# Editing a minibinder against a winged helix domain-containing protein from *Candidatus* Hamiltonella defensa

Target sequence: MDEELSSGDILYIPKGFPHEATSTEAAMSYCLQFWTDNSLRMIRNWTASLSDENHRGIEYSPSPDLLLRDDPTEILPQDLTALQDMMSQFLLQKIAHLDTWFVQEMSPTSYELPKAPEAQVYAPSQVQTLLQQGHPLRRLMGLRMLHIGNRYFVNGEFLLSDHADAWNVLARHRTIEGPMLIKFINEADFLAELTLIINKGYWYFQP

Starting binder: HMTEEEVLMEAIDEARDLFLSQYGLMTEIGDTLIMKEEIDGYDVIITLTKIENGVNVEISLKPKKENN

Modelled complex:
């Protein structure tokens, strides 16, 4: 059955279900891949980053109940428990680093050059005025803002904000039109946060 | 007006968002998602096909024929 799609529609086709692609006549076609990582590669890369940052590991110690061993060649269940406890403790100690490392792997774009910072920077009052006048604010192409609760990450940089409603608008929309931020523009703390991000070049006003 | 390169880059961002939001539903190799978008005068078709550890992405850009 032919499906007619409107802008924004998504069609899911299970494997093995017959389908035909729309003609590409008079169209440009581009192919690329997105891939996810797996636990083995992530462990390798994550622990390499810990080593590069000079993190220390936890020393393995055999069970203290085994100070006098009858058979020094035998590995006992208590030894394996000690191993597992050491490894689990290390993971728990480094969880915050793992979370940050993951976001750093996920958030950057492959674009080599966001523009260098401009010599001119905005003051918060200038940003407020431009927003009041309805100038569209646009996120730098290819940049993503990701978040966990009130913890926001953009281009590997961290922002903790009490203004989640405002930042969710910025994260979800590449172009911020007219009134989308109007109810937040008098929040001085948000305005300061936004001005800093604009001055980094991560968002810009369209001329 | 955006250049074709700019439209492509925006389409890649849309494809990435589609991947991140829908990848959990693509459990079998060969599962396919097709999304149609309009970006600055182009009809854009984004196709994701599940492969091992990711998706193949095909992006088709076709200028719209509009009277302006």
């Amino acid at each position: 059955m032919d499906e007619e799609l409107s802008s924004g529609d998504i069609l899911y086709i299970p494997k093995g279900f017959p389908h035909e692609a729309t003609s590409t006549e008079a169209a440009m076609s581009y192919c690329l891949q997105f891939w996810t990582d797996n636990s083995l590669r992530m462990i390798r890369n994550w622990t390499a980053s810990l080593s590069d940052e000079n993190h220390r590991g936890i020393e393995y110690s055999p069970s203290p109940d085994l100070l006098l061993r009858d058979d020094p060649t035998e590995i006992l269940p208590q030894d394996l428990t000690a191993l597992q406890d050491m490894m689990s403790q290390f993971l728990l100690q480094k969880i915050a680093h793992l979370d940050t490392w993951f976001v750093q792997e996920m958030s950057p774009t492959s674009y080599e050059l966001p523009k260098a910072p401009e010599a001119q920077v905005y003051a918060p009052s200038q940003v407020q005025t431009l927003l009041q006048q309805g100038h569209p604010l646009r996120r730098l192409m290819g940049l993503r803002m990701l978040h966990i609760g009130n913890r926001y990450f953009v281009n590997g940089e961290f922002l903790l904000s009490d203004h989640a409603d405002a930042w969710n608008v910025l994260a979800r929309h590449r172009t911020i039109e007219g009134p989308m931020l109007i109810k937040f523009i008098n929040e001085a703390d948000f305005l300061a946060e936004l001005t800093l991000i604009i001055n980094k070049g991560y968002w810009y006003f369209q001329p | 007006h955006m250049t074709e390169e700019e439209v492509l880059m925006e389409a890649i961002d849309e494809a990435r968002d589609l991947f991140l939001s829908q990848y959990g539903l693509m459990t079998e190799i060969g599962d396919t998602l097709i999304m149609k978008e309009e970006i600055d005068g182009y009809d854009v078709i984004i196709t994701l096909t599940k492969i091992e550890n990711g998706v193949n992405v095909e992006i088709s850009l076709k200028p719209k024929k509009e009277n302006n």

Every structure and binding effect described here was computed, and none was measured.

## Round 1: M9L/E10D

In the binder's first helix, M9 packed against target Y111 and M141, while E10 formed salt bridges to target R138 and R174. Shortening both left predicted binding about the same. L9 kept only M141 and D10 only R174, so the lost contacts apparently mattered little here.

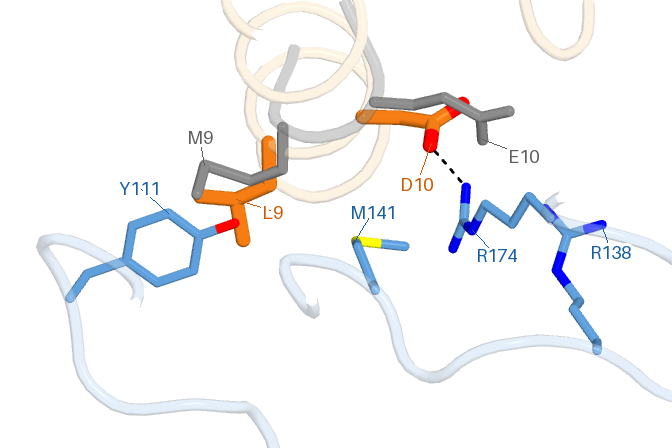
M9L/E10D near target Y111, R138, M141 and R174, with old side chains in gray, new ones in orange and target residues in blue. These views use one predicted model apiece and draw its polar contacts as dashes; the text counts only contacts that most of the models share.

## Round 2: A15Y/I34Y/G54L

Binder A15, in the helix, lay against target F34. I34, in strand 1, touched target L5 and paired its backbone with L11, and G54, in strand 3, grazed target F34, W35 and T36. The predicted effect was strongly negative. No reliable bound arrangement emerged. All three residues grew, so crowding was plausible, but no single edit could be blamed.

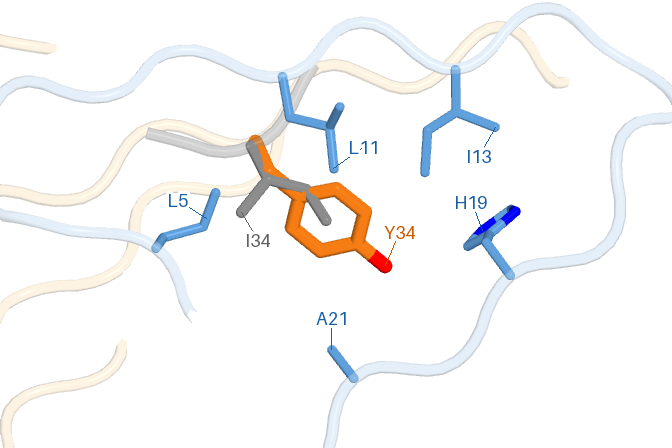
I34Y beside target L5, L11, I13, H19 and A21.

## Round 3: E4K/I34L

The binder's helical E4 hydrogen-bonded to target Y30, and I34 rested on target L5. These edits were predicted to be harmless. K4 only brushed target M28 and Y30, while L34 lost L5 but kept its backbone bond to target L11. Neither original side-chain contact seemed essential.

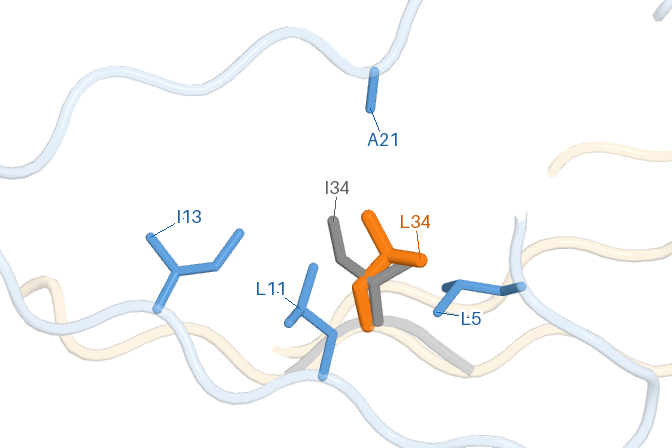
I34L with target L5, L11, I13 and A21.

## Round 4: T32I/I34F

In binder strand 1, T32 and I34 made backbone hydrogen bonds to target I13 and L11, respectively. By the score, the variant was level with the incumbent, the best design so far. Both bonds survived, I32 reached target H19, and F34 spread across target L11, I13, H19 and A21. The extra packing brought no gain, perhaps offset by binder E28 losing its packing on target K15.

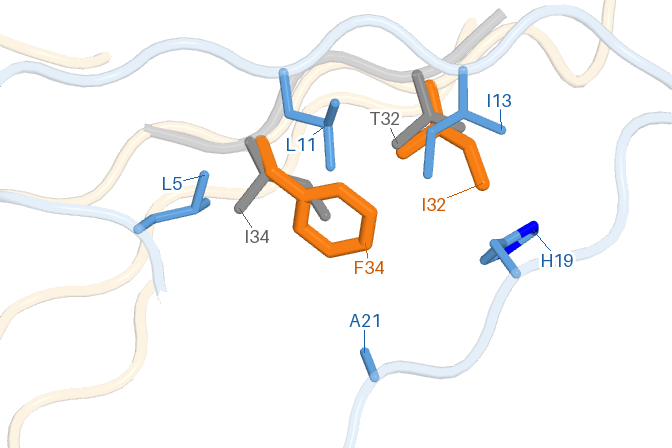
T32I/I34F among target L5, L11, I13, H19 and A21.

## Round 5: E4D/L18I

Along the binder helix, E4 bonded to target Y30 and L18 touched target I10. Predicted binding hardly moved. D4 merely skimmed target M28 and I18 had no stable partner, suggesting that both original contacts were peripheral.

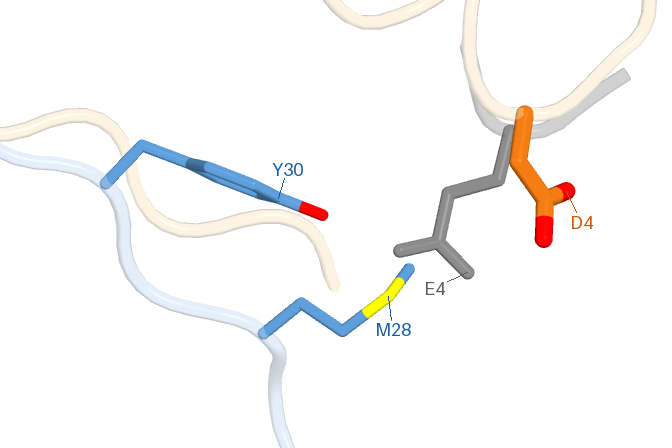
E4D near target M28 and Y30.

## Round 6: E6T/Y23L

Two helical binder residues changed: E6, which leaned on target M141, and Y23, which leaned on target T36. The pair was expected neither to help nor to hurt. T6 kept M141, while L23 drew back from T36. Binder F19 and N53 gained contacts with T36, possibly compensating.

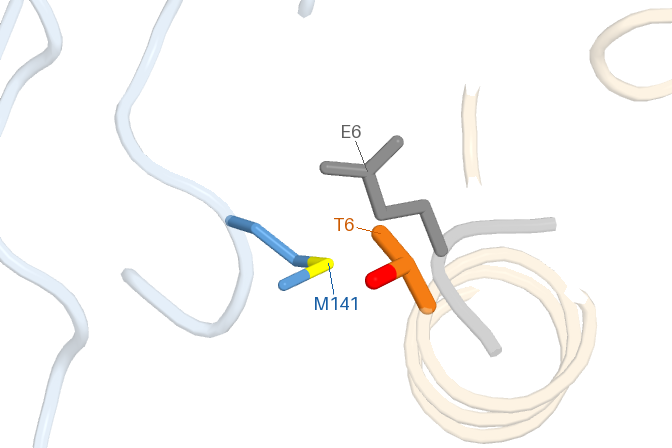
E6T next to target M141.

## Round 7: E10D/T32I/N56D

Binder E10 bridged target R138 and R174, T32 paired with target I13, and N56 in strand 3 hydrogen-bonded to target Q33. The predicted effect was neutral. All these interactions persisted, probably because aspartate preserved the charge at 10 and a hydrogen-bond acceptor at 56, while the bond at 32 used only backbone atoms.

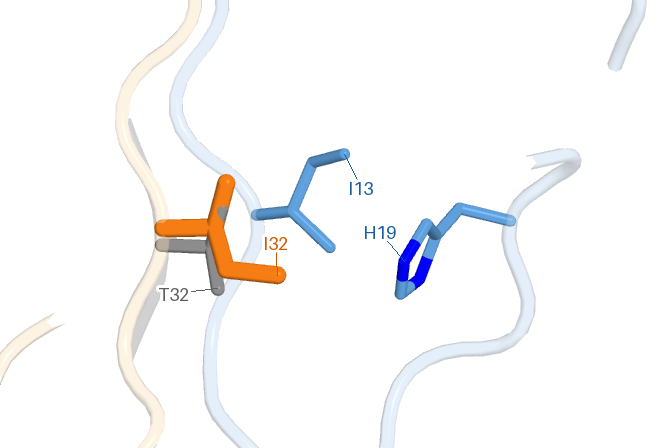
T32I beside target I13 and H19.

## Round 8: E10D/L20M/M35K

In the binder helix, E10 engaged target R138 and R174, and L20 scarcely reached target M106 and R144. M35, in strand 1, packed against target I10. Predicted binding was stronger, and this design became the incumbent.

D10 kept the R138 salt bridge and lay against R174. M20 settled onto M106, and K35 contacted target G8 as well as I10. Methionine's flexible reach and lysine's long hydrocarbon stem may have improved the fit. E10D had appeared in two neutral rounds, which pointed toward the other edits without separating them.

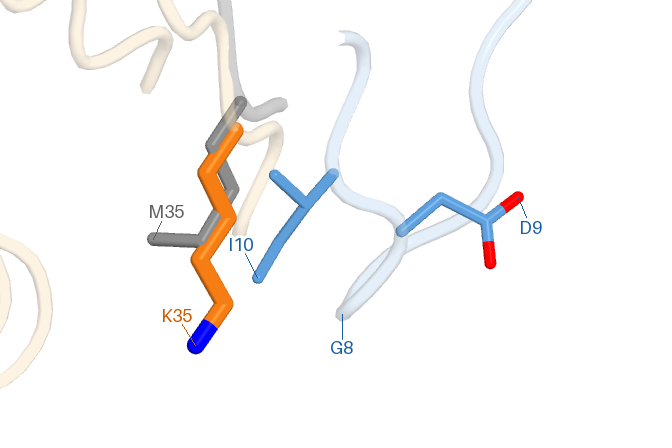
M35K with target G8, D9 and I10.

## Round 9: R16T/L33A/V55T

The binder's helical R16 packed against target F34 and R144, despite sharing the latter's charge. L33 in strand 1 touched target Y12, and V55 in strand 3 both packed and backbone-paired with target F34. This combination was predicted to be harmful. The complex could not be modelled with confidence. Removing nonpolar surface at several sites may have outweighed any relief of charge repulsion.

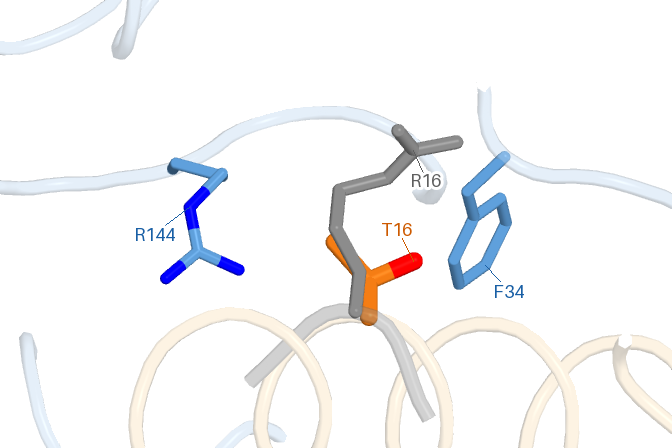
R16T near target F34 and R144.

## Round 10: D13A/I59A

Binder D13, in the helix, made only glancing contact with target M141, G142 and R174. I59, in strand 3, was backbone-bonded to target Y30. The variant was far superior by the score and replaced the incumbent.

A13 nestled against target G142 and R144, and A59 retained the backbone bond. Binder L8 gained target M28 and S29, and M9 gained target P114, although binder L33, E58 and L61 each lost a contact. Smaller side chains may have let the helix sit closer, but neither edit was tested alone.

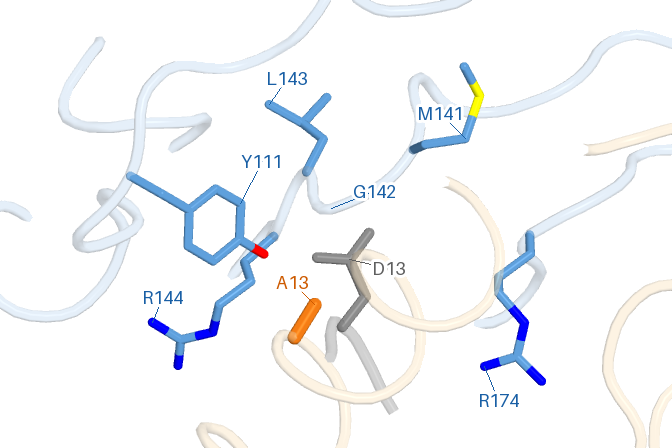
D13A among target Y111, M141, G142, L143, R144 and R174.

## Round 11: M9L/L25Q

On the binder helix, M9 packed against target Y111, P114 and M141 and made a backbone hydrogen bond to Y111, while L25 grazed target Y12. The edits were expected to help, and both were carried forward.

L9 kept only the packing on Y111 and P114, and Q25 remained marginal to Y12. The contacts did not explain the gain. M9L had been part of a neutral pair in round 1, so either the changed surroundings or L25Q may have mattered.

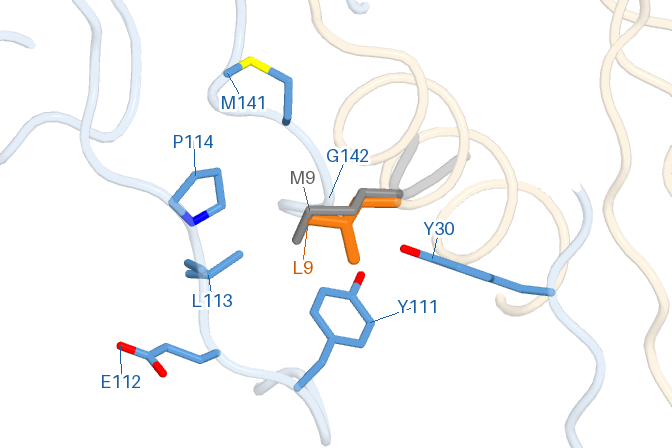
M9L amid target Y30, Y111, E112, L113, P114, M141 and G142.

## Round 12: V55A/N56D

In binder strand 3, V55 packed and paired with target F34, and N56 bonded to target Q33. Predicted binding was essentially unchanged, so the incumbent stayed. A55 lost the packing but held the backbone bond, and D56 kept Q33. Valine's bulk thus seemed dispensable, and its loss alone was unlikely to explain round 9.

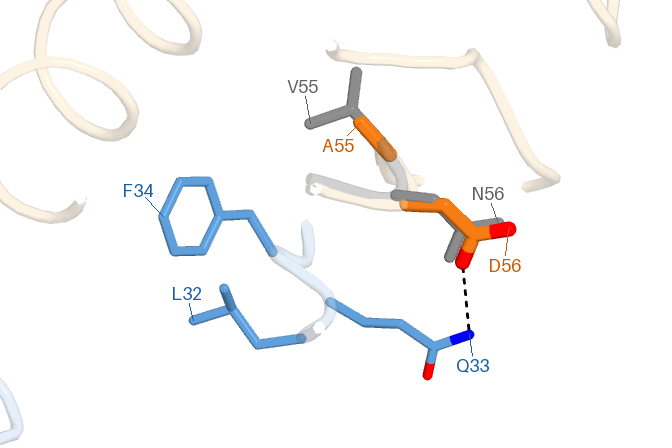
V55A/N56D opposite target L32, Q33 and F34.

## Round 13: I51V/L61N

Binder I51, in strand 2, rested on target Q33 and W35. L61, in strand 3, paired with the backbone of target A27 and M28 and packed against M28. The result was inferior to the incumbent by the score.

V51 retained only W35, and N61 only the M28 backbone bond. Farther away, binder E28 and D31 lost polar bonds to target K15, though new contacts formed near target Y12. Less hydrophobic cover and shorter strand pairing may have loosened the fit.

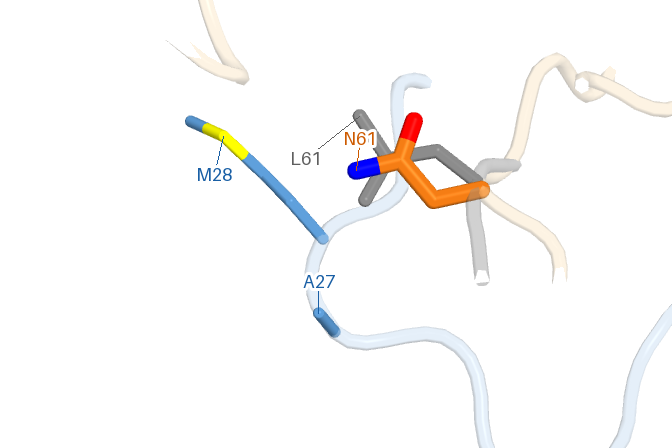
L61N alongside target A27 and M28.

## Round 14: D10S/K35Y

The binder's helical D10 formed a salt bridge to target R138, bonded to the G142 backbone and touched M141 and R174. K35 in strand 1 lay across target G8 and I10. Predicted binding was much weaker, with no dependable placement of the binder. Serine removed a charge suited to the target's arginines, and tyrosine put a rigid ring where flexible chains had fitted. Either could have been responsible.

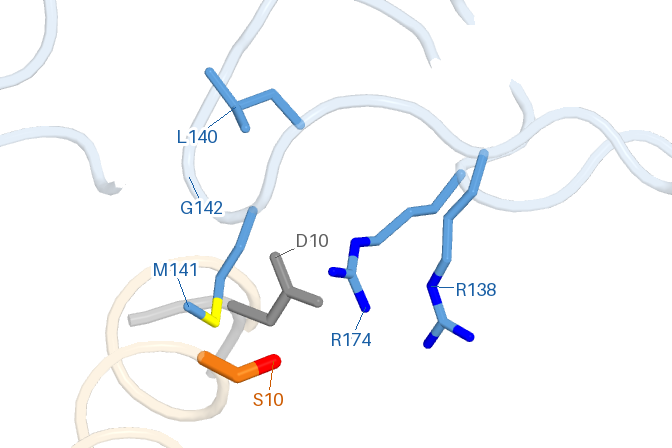
D10S near target R138, L140, M141, G142 and R174.

## Round 15: A15V/K36Q/E37L

Binder A15 touched target F34 from the helix. In strand 1, K36 contacted target L5 and S6 and backbone-paired with G8 and D9, while E37 formed a salt bridge to target R174. These edits were expected to hurt badly. The modelled complex became too uncertain to read contacts from. Possible causes included the lost acid, the shortened residue 36 and crowding at 15, which had also been enlarged in round 2.

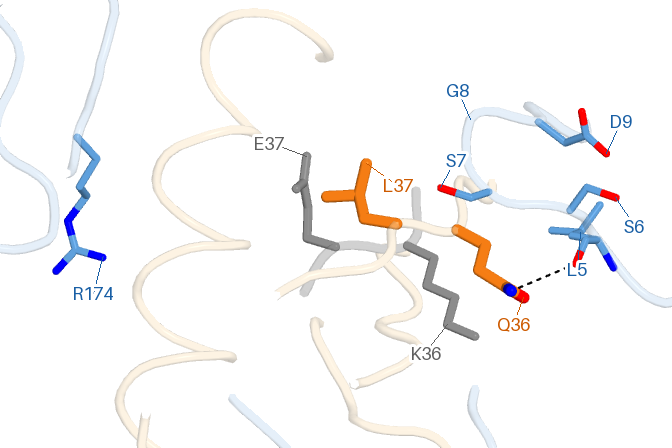
K36Q/E37L with target L5, S6, S7, G8, D9 and R174.

## Round 16: L9K/T32I

The binder's helical L9 packed against target Y111 and P114, and T32 paired with target I13. The predicted effect was large and negative.

K9 lost that packing, making just a backbone bond to Y111, while I32 kept its pairing and added target H19. Since T32I had featured in two neutral rounds, L9K was the likelier cause. A positive charge probably suited this nonpolar patch poorly.

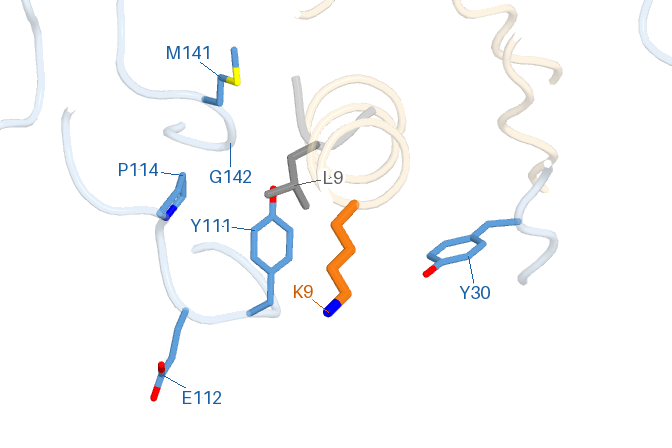
L9K among target Y30, Y111, E112, P114, M141 and G142.

## The final design

The best design came from round 11 and carried M9L/E10D/D13A/L20M/L25Q/M35K/I59A. It was far superior to the start by the score, with a confidently modelled interface.

Final binder: HMTEEEVLLDAIAEARDLFMSQYGQMTEIGDTLIKKEEIDGYDVIITLTKIENGVNVEASLKPKKENN

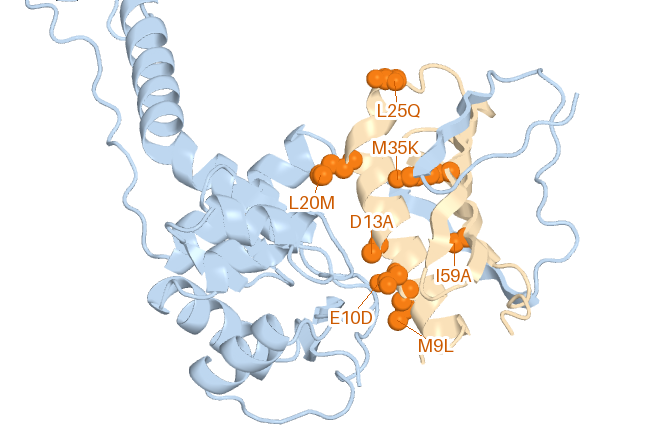
The whole final complex, with the target in pale blue, the binder in pale orange and side chains changed from the start as orange spheres.

## What this target wants

The predictions favored a helix supported by two paired strands. Binder residues 32, 34 and 36 bonded to the target backbone between G8 and I13, while 55, 57, 59 and 61 did so between A27 and F34. Side chains at 32, 34, 55 and 59 could vary with that pairing intact.

On the binder helix, the predictions favored leucine or methionine at 9 against target Y111 and P114, an acid at 10 facing target R138, alanine at 13 and 15, and methionine at 20 near target M106. On the binder strands, they favored flexible lysines at 35 and 36, glutamate at 37 for target R174, and hydrophobic residues at 51 and 61.

The changes to avoid were a positive charge at binder position 9, more bulk at 15, a ring at 35, loss of the acids at 10 or 37, and the combination R16T/L33A/V55T. Because edits always came in groups, each single-position preference remained an inference.